Binder design review: UPF0310 protein D9V29_05630

Target, UPF0310 protein D9V29_05630 from Microbacteriaceae: MAIRFWLAVASRDHVRSAVDQGIAQVNHGSRAGLDSMGESDGLVYYSPKTEYPDGEPLKHFTAIGRIASNELYQALSLDRRPWRRKVDWDLSAEPAPIRPLLGALDFTRNAPNWGYQLRGGLIELSRHDFEIVRDAMRRPSPDDRRYPEERHWL

Starting design, a 68-residue minibinder: NPTPAEFNDLYREAKHSLSGFLADLAKAIRENGGSLTPKQRRPFARRARRQQRRLRRLIAGARELLAQ

Backbone model:
């Protein structure tokens, strides 16, 4: 089966916590979206705001990584008892604004109301789109790849 | 009563939420010459009350964990 790629919506602050913990949640902790993902699938977070619901506008891709295993589990200690996946987050990735990419991404190109597609909190990406976002979050240096450093995005 | 692992989840969520809020507030104050208009203040006041509730939950969780 081919590797799939996903875009999930969460606030910057939720994403920072998710990256710090090595996990992902989607759709207020629903199972269904995570259940569709397999090990090694690509995952990107997009953050419209710094905090839900009252934060500042941000409109950045804020994390990128790969689903670390087929394990799907529920965090019973948290509000709404969210379902989670373990994720190998790229800790060297930097936030990238979506605006410069709108002409290049398949899901935004020729789609003036592209933000409406994200109202469900999760969409599937083309490999093309995932790679564009990945490159935007990394400096182009193919010969310089290393293990991710332990650092937090600002 | 939270387990130590559950407390750590609560802590990490609260930490990033508070840090993000304080950073947003400091930036807004700086960009507006050291003060905020009433329109600008209202969303921050709501967010501040939410931060206070999160911190109360965290402290309560810590007290339960320490009472074991």

The site spanned a target helix carrying R12, D13, R16 and D20, an acidic loop from T50 to E56, and another loop around L78. The binder's first helix lay against the target helix and reached both loops, while its second presented arginines to the acidic loop. All structures and outcomes here were predicted rather than measured, and real binding may differ. Each round made replacements in the reference, the best design up to that point.

1. E13→D + R47→L changed a binder glutamate that grazed target S17 and an arginine that formed salt bridges with target E51 and E56. Per the model, binding fell far below the reference. No reliable pose emerged. Losing a positive charge at the acidic loop was a plausible cause, though the two replacements could not be separated.

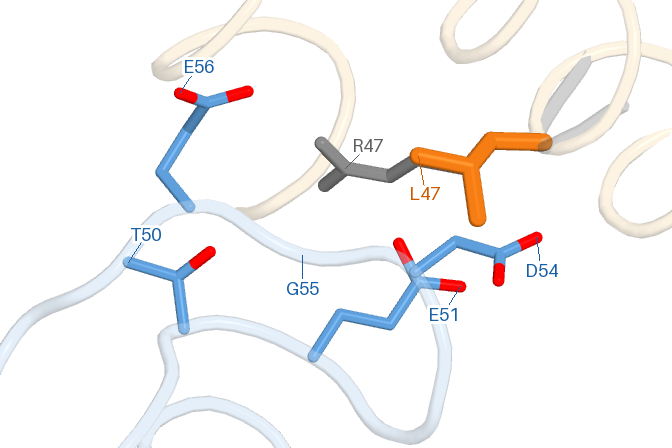
R47→L laid onto the reference pose, with the old side chain gray, the new one orange, and target residues including E51, D54 and E56 blue. In every panel, a dashed line is a polar contact in that particular model; some don't hold up in repeat predictions, and the text doesn't count them.

2. P43→R replaced a second-helix proline that had no steady target contact. Judged against the reference, the predicted hold was firmer, and the replacement was carried forward. R43 paired with target E56, and binder R57 with target D79, although binder R47 lost its packing on target E51. Better charge matching probably helped, and removing proline may also have steadied the helix.

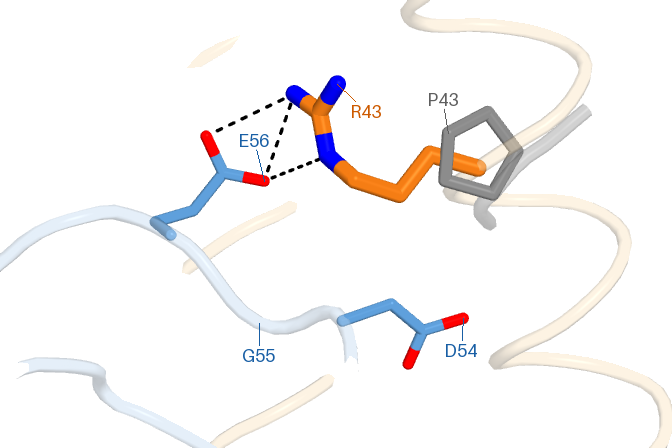
P43→R beside target D54, G55 and E56.

3. R46→K + R50→K exchanged two binder arginines, both paired with target D54 and the latter also with E51. The modelled interface bound about as well as the reference, which was retained. K46 kept the D54 bridge, while K50 kept the E51 bridge and hydrogen-bonded to the backbone of target Y52. Positive charge appeared to matter more here than arginine's shape.

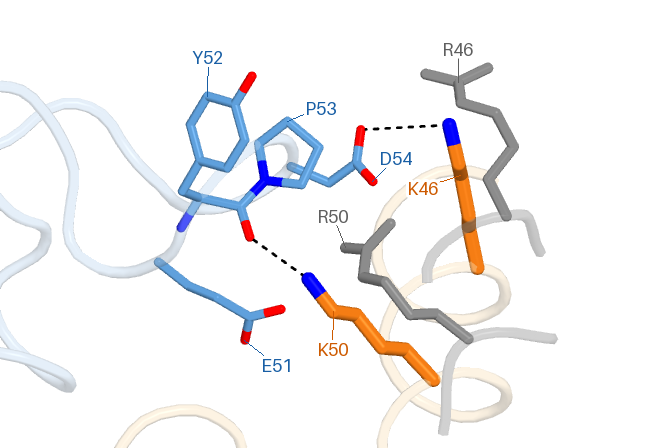
R46→K + R50→K with target E51, Y52, P53 and D54.

4. D24→L replaced a first-helix aspartate that formed a salt bridge with target R12 and a hydrogen bond with T50. Computed binding dropped steeply relative to the reference. The binder could not be placed with confidence, probably because leucine, though similar in shape, could make neither polar interaction.

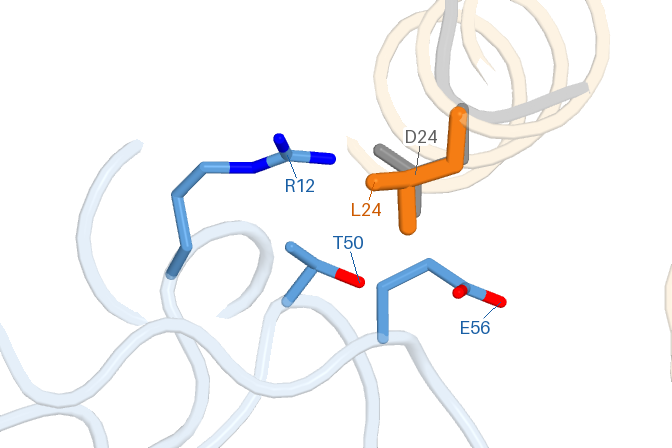
D24→L laid onto the reference pose near target R12, T50 and E56.

5. H16→F + D24→G changed that same aspartate and a binder histidine that lay against target R16, S17 and D20, hydrogen-bonding to the last. The predicted hold was far looser than the reference's, with no dependable pose. Loss of the aspartate might have been enough, so the effect of phenylalanine remained unknown.

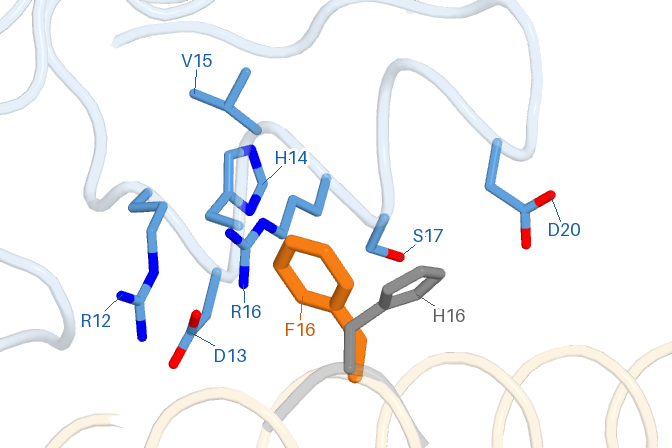
H16→F laid onto the reference pose, with target residues including R16, S17 and D20.

6. S17→D altered a binder serine that only brushed target D13 and E51. The interface was predicted to bind far worse than the reference. No trustworthy pose resulted, but a negative charge placed near two target acids would probably have been repelled.

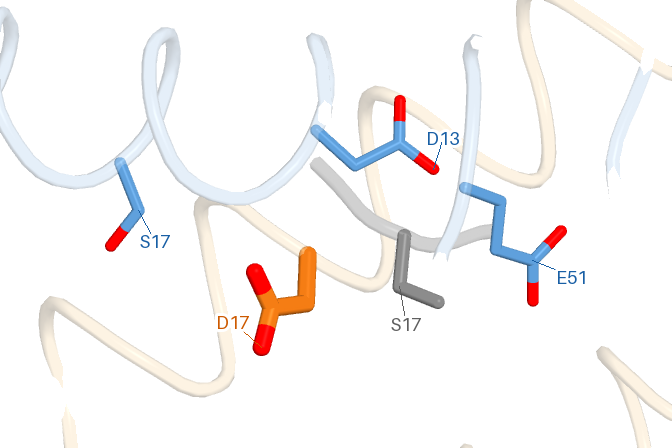
Binder S17→D with target D13, S17 and E51.

7. L18→I + A23→E changed two first-helix residues, neither in regular contact with the target. Per the model, binding moved upward, and this variant became the reference. E23 formed salt bridges with target R12 and R16, binder Q51 gained a hydrogen bond to target E51, and I18 stayed off the interface. The glutamate was the likelier contributor, although it was not tested alone.

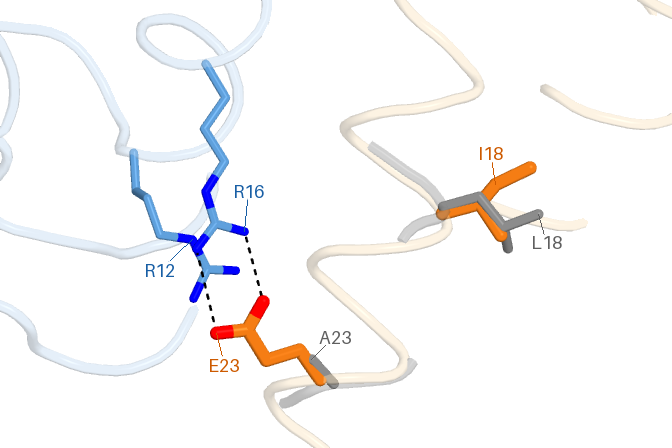
L18→I + A23→E with target R12 and R16.

8. D9→I + R47→N replaced a binder aspartate touching target S77 and L78 and the arginine bridging target E51 and E56. Against the reference, the computed hold was looser. I9 still packed against L78 but lacked the hydrogen bond to S77, and N47 hydrogen-bonded to E51 in place of the salt bridges. Either loss could have contributed.

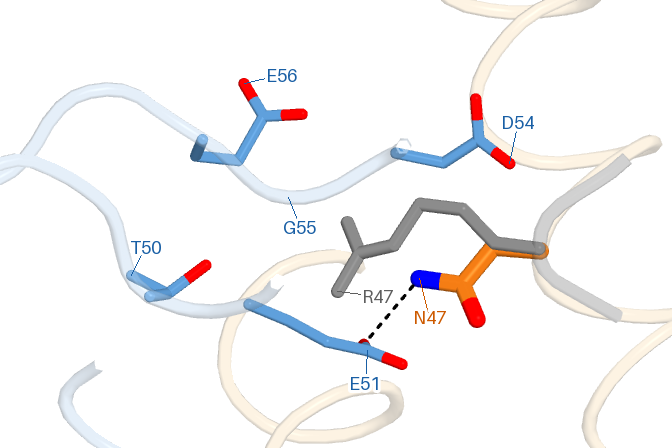
R47→N beside target T50, E51, D54, G55 and E56.

9. F21→H + I29→K changed a binder phenylalanine that skimmed target D13 and an isoleucine with no lasting contact. The modelled interface bound much as before, and the reference stayed. H21 still barely reached D13, and K29 found no partner. Contacts gained and lost elsewhere may have offset one another.

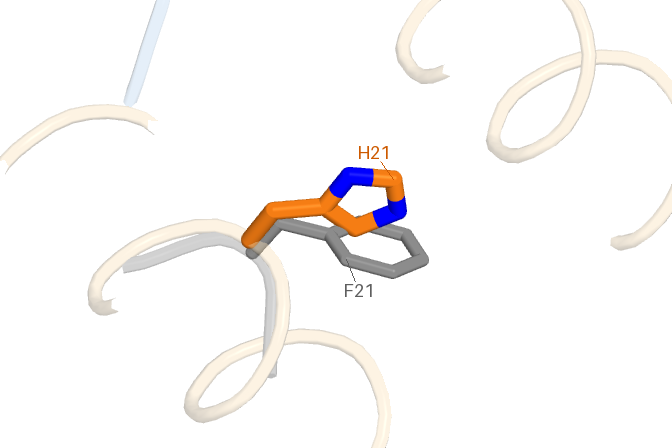
F21→H, with no target residue near enough to be drawn.

10. D24→L removed the binder aspartate's links to target R12 and T50, this time with E23 alongside. Predicted binding sank far below the reference, and no convincing pose was found. The neighbouring glutamate apparently could not stand in for D24, even though it too had paired with target R12.

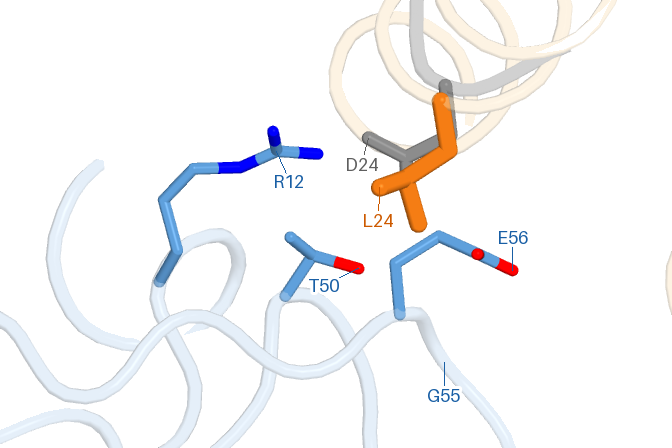
D24→L laid onto the reference pose near target R12, T50, G55 and E56.

11. A5→E replaced an alanine early in the first helix that made no consistent target contact. The expected hold was neither firmer nor looser, so the reference was kept. E5 also went unpaired, suggesting that an added acid offered little without a partner in reach.

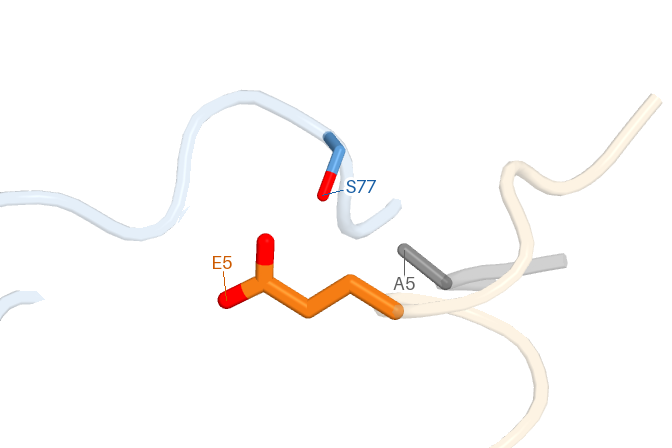
A5→E near target S77.

12. P2→V + G61→F changed residues near opposite ends of the binder chain, neither steadily touching the target. The interface was predicted to bind better, and both entered the reference. V2 packed against target L76, and F61 against L76 and L78. Binder L10 also settled against that loop, while a few other contacts shifted. Burying the target leucines probably helped, but neither replacement could be credited alone.

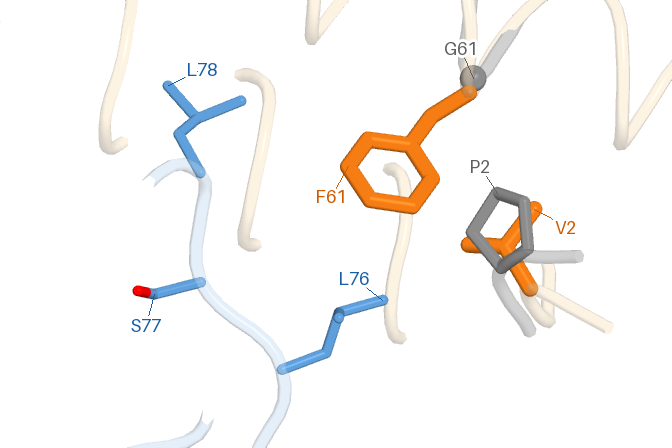
P2→V + G61→F at target L76, S77 and L78, with the old binder laid onto the new pose.

13. R30→Y replaced a first-helix arginine that had no stable target partner. Per the model, binding stayed about level with the reference, which was retained. Tyrosine made no steady contact either, so the position probably lay outside the working interface.

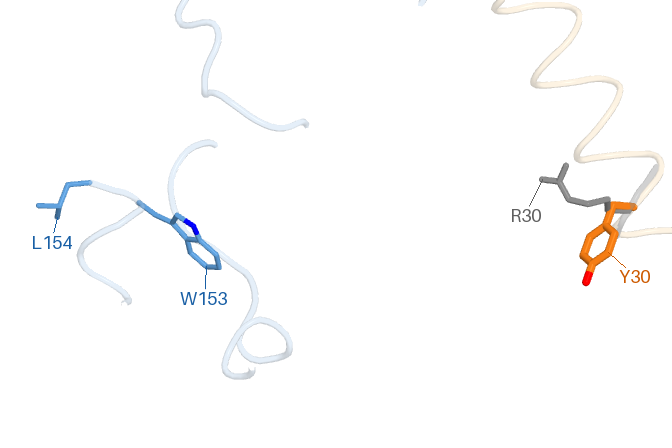
R30→Y with target W153 and L154.

14. E23→V + D24→F replaced both binder acids paired with target R12, of which E23 also reached R16 and D24 reached T50. Judged against the reference, the predicted hold was much looser. The model gave no reliable placement, plausibly because hydrophobic side chains left the target arginines without their counter-charges.

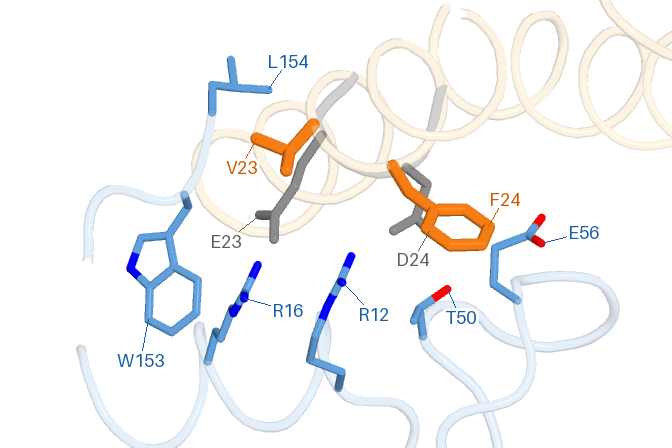
E23→V + D24→F laid onto the reference pose, with target residues including R12, R16, T50 and E56.

15. R47→H changed only the binder arginine that lay along the acidic loop and bridged target E51 and E56. The modelled interface bound worse than the reference. H47 still packed against E51 and D54 but formed neither salt bridge. Binder Q51 lost its hydrogen bond, and binder D24 came close to the like-charged target D13. Histidine was probably too short and too weakly charged for this position.

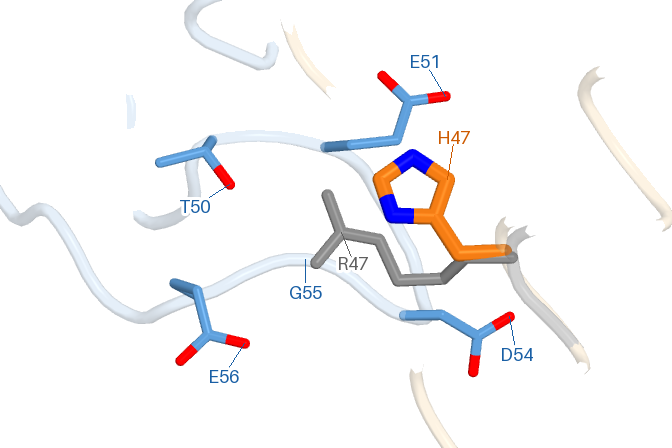
R47→H beside target T50, E51, D54, G55 and E56.

16. F44→K + R54→N replaced a binder phenylalanine that scarcely met target E56 and an arginine paired with target D79. Computed binding moved downward from the reference. K44 gained a salt bridge to E56 and N54 touched target L78, but the D79 bridges from binder positions 54 and 57 disappeared, as did F61's packing on L78. Those losses may have outweighed the new pair, or removing F44 may itself have been costly.

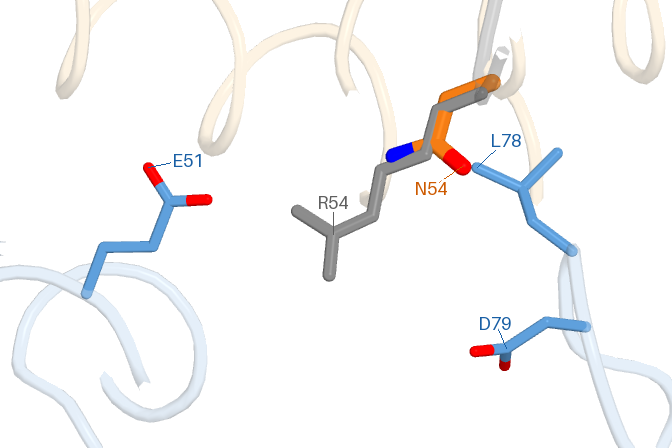
R54→N with target E51, L78 and D79.

17. L58→F enlarged a second-helix leucine that rested on target L78. The predicted hold was about as firm as before, and the reference stood. F58 packed against the same residue, suggesting that either hydrophobic side chain sufficed.

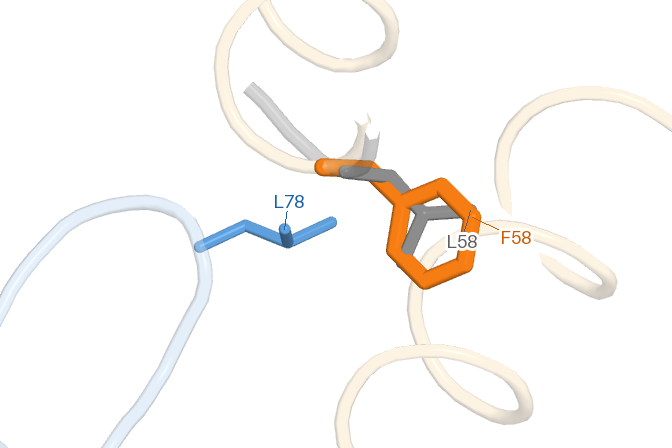
L58→F against target L78.

18. G20→H + R54→M changed a binder glycine whose backbone hydrogen-bonded to target R12 and the arginine paired with target D79. The interface was predicted to bind far worse than the reference. The pose shifted: H20 met target R16 and D20, M54 lay against target L78, and binder R12 lost its salt bridge to target D20. Added bulk at position 20 may have displaced the helix, though the lost D79 pairing could also have mattered.

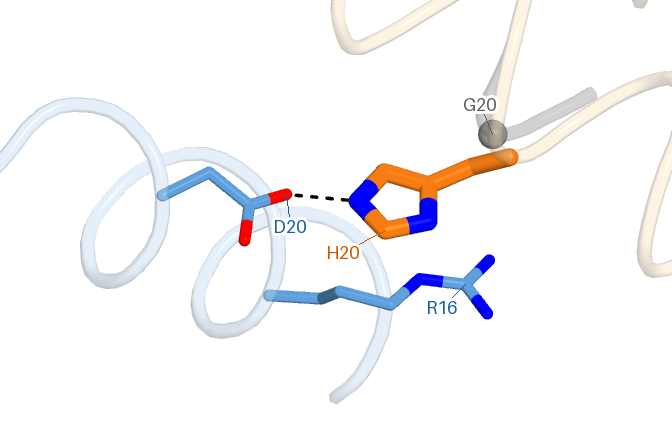
G20→H near target R16 and D20, with the old binder laid onto the new pose.

19. F44→R changed only the binder phenylalanine in marginal contact with target E56. Per the model, binding fell sharply from the reference, and no credible pose remained. The target contacts did not explain this. F44 may have supported the binder's own fold, or another positive charge may have crowded an arginine-rich helix; either would also fit round 16.

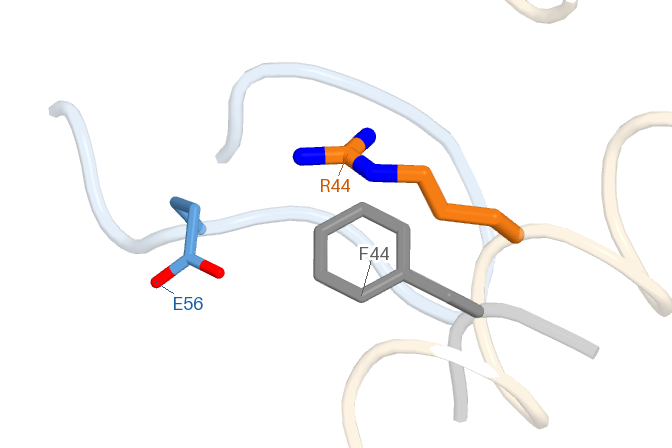
F44→R near target E56.

The best design overall came from round 12 and carried P2→V + L18→I + A23→E + P43→R + G61→F. Its predicted binding was far better than the starting design's, and its interface was modelled with confidence.

Final sequence: NVTPAEFNDLYREAKHSISGFLEDLAKAIRENGGSLTPKQRRRFARRARRQQRRLRRLIAFARELLAQ

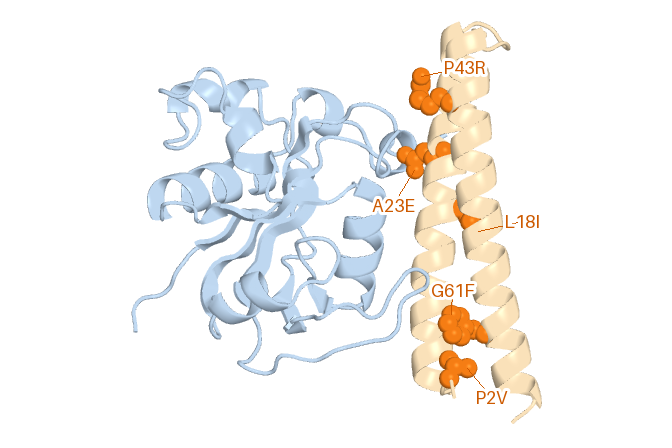
The final complex, with the target pale blue, the binder pale orange, and side chains that differ from the start as orange spheres.

On the binder's first helix, the predictions favored acids at positions 23 and 24, facing the target's R12 and R16 patch. D24, which also hydrogen-bonded to target T50, had the clearest support, since every variant lacking it fared far worse. Binder R12 and H16 supplied polar contacts to target D20, and G20 offered its backbone to target R12, though none was tested alone.

On the second helix, the predictions favored positive side chains at 43, 46, 47 and 50, facing target E51, D54 and E56. Lysine served at 46 and 50, while arginine was the best residue tried at 47. At the other target loop, they favored hydrophobic side chains at binder positions 2, 10, 58 and 61 over L76 and L78, with binder R54 and R57 pairing with target D79.

The predictions argued against an acid at binder position 17, a nonpolar residue at 24, a positive residue in place of F44 and, less certainly, bulk at 20 or loss of the arginine at 54. Replacements at 5, 21, 29 and 30, which found no new target partner, left predicted binding about where it had been.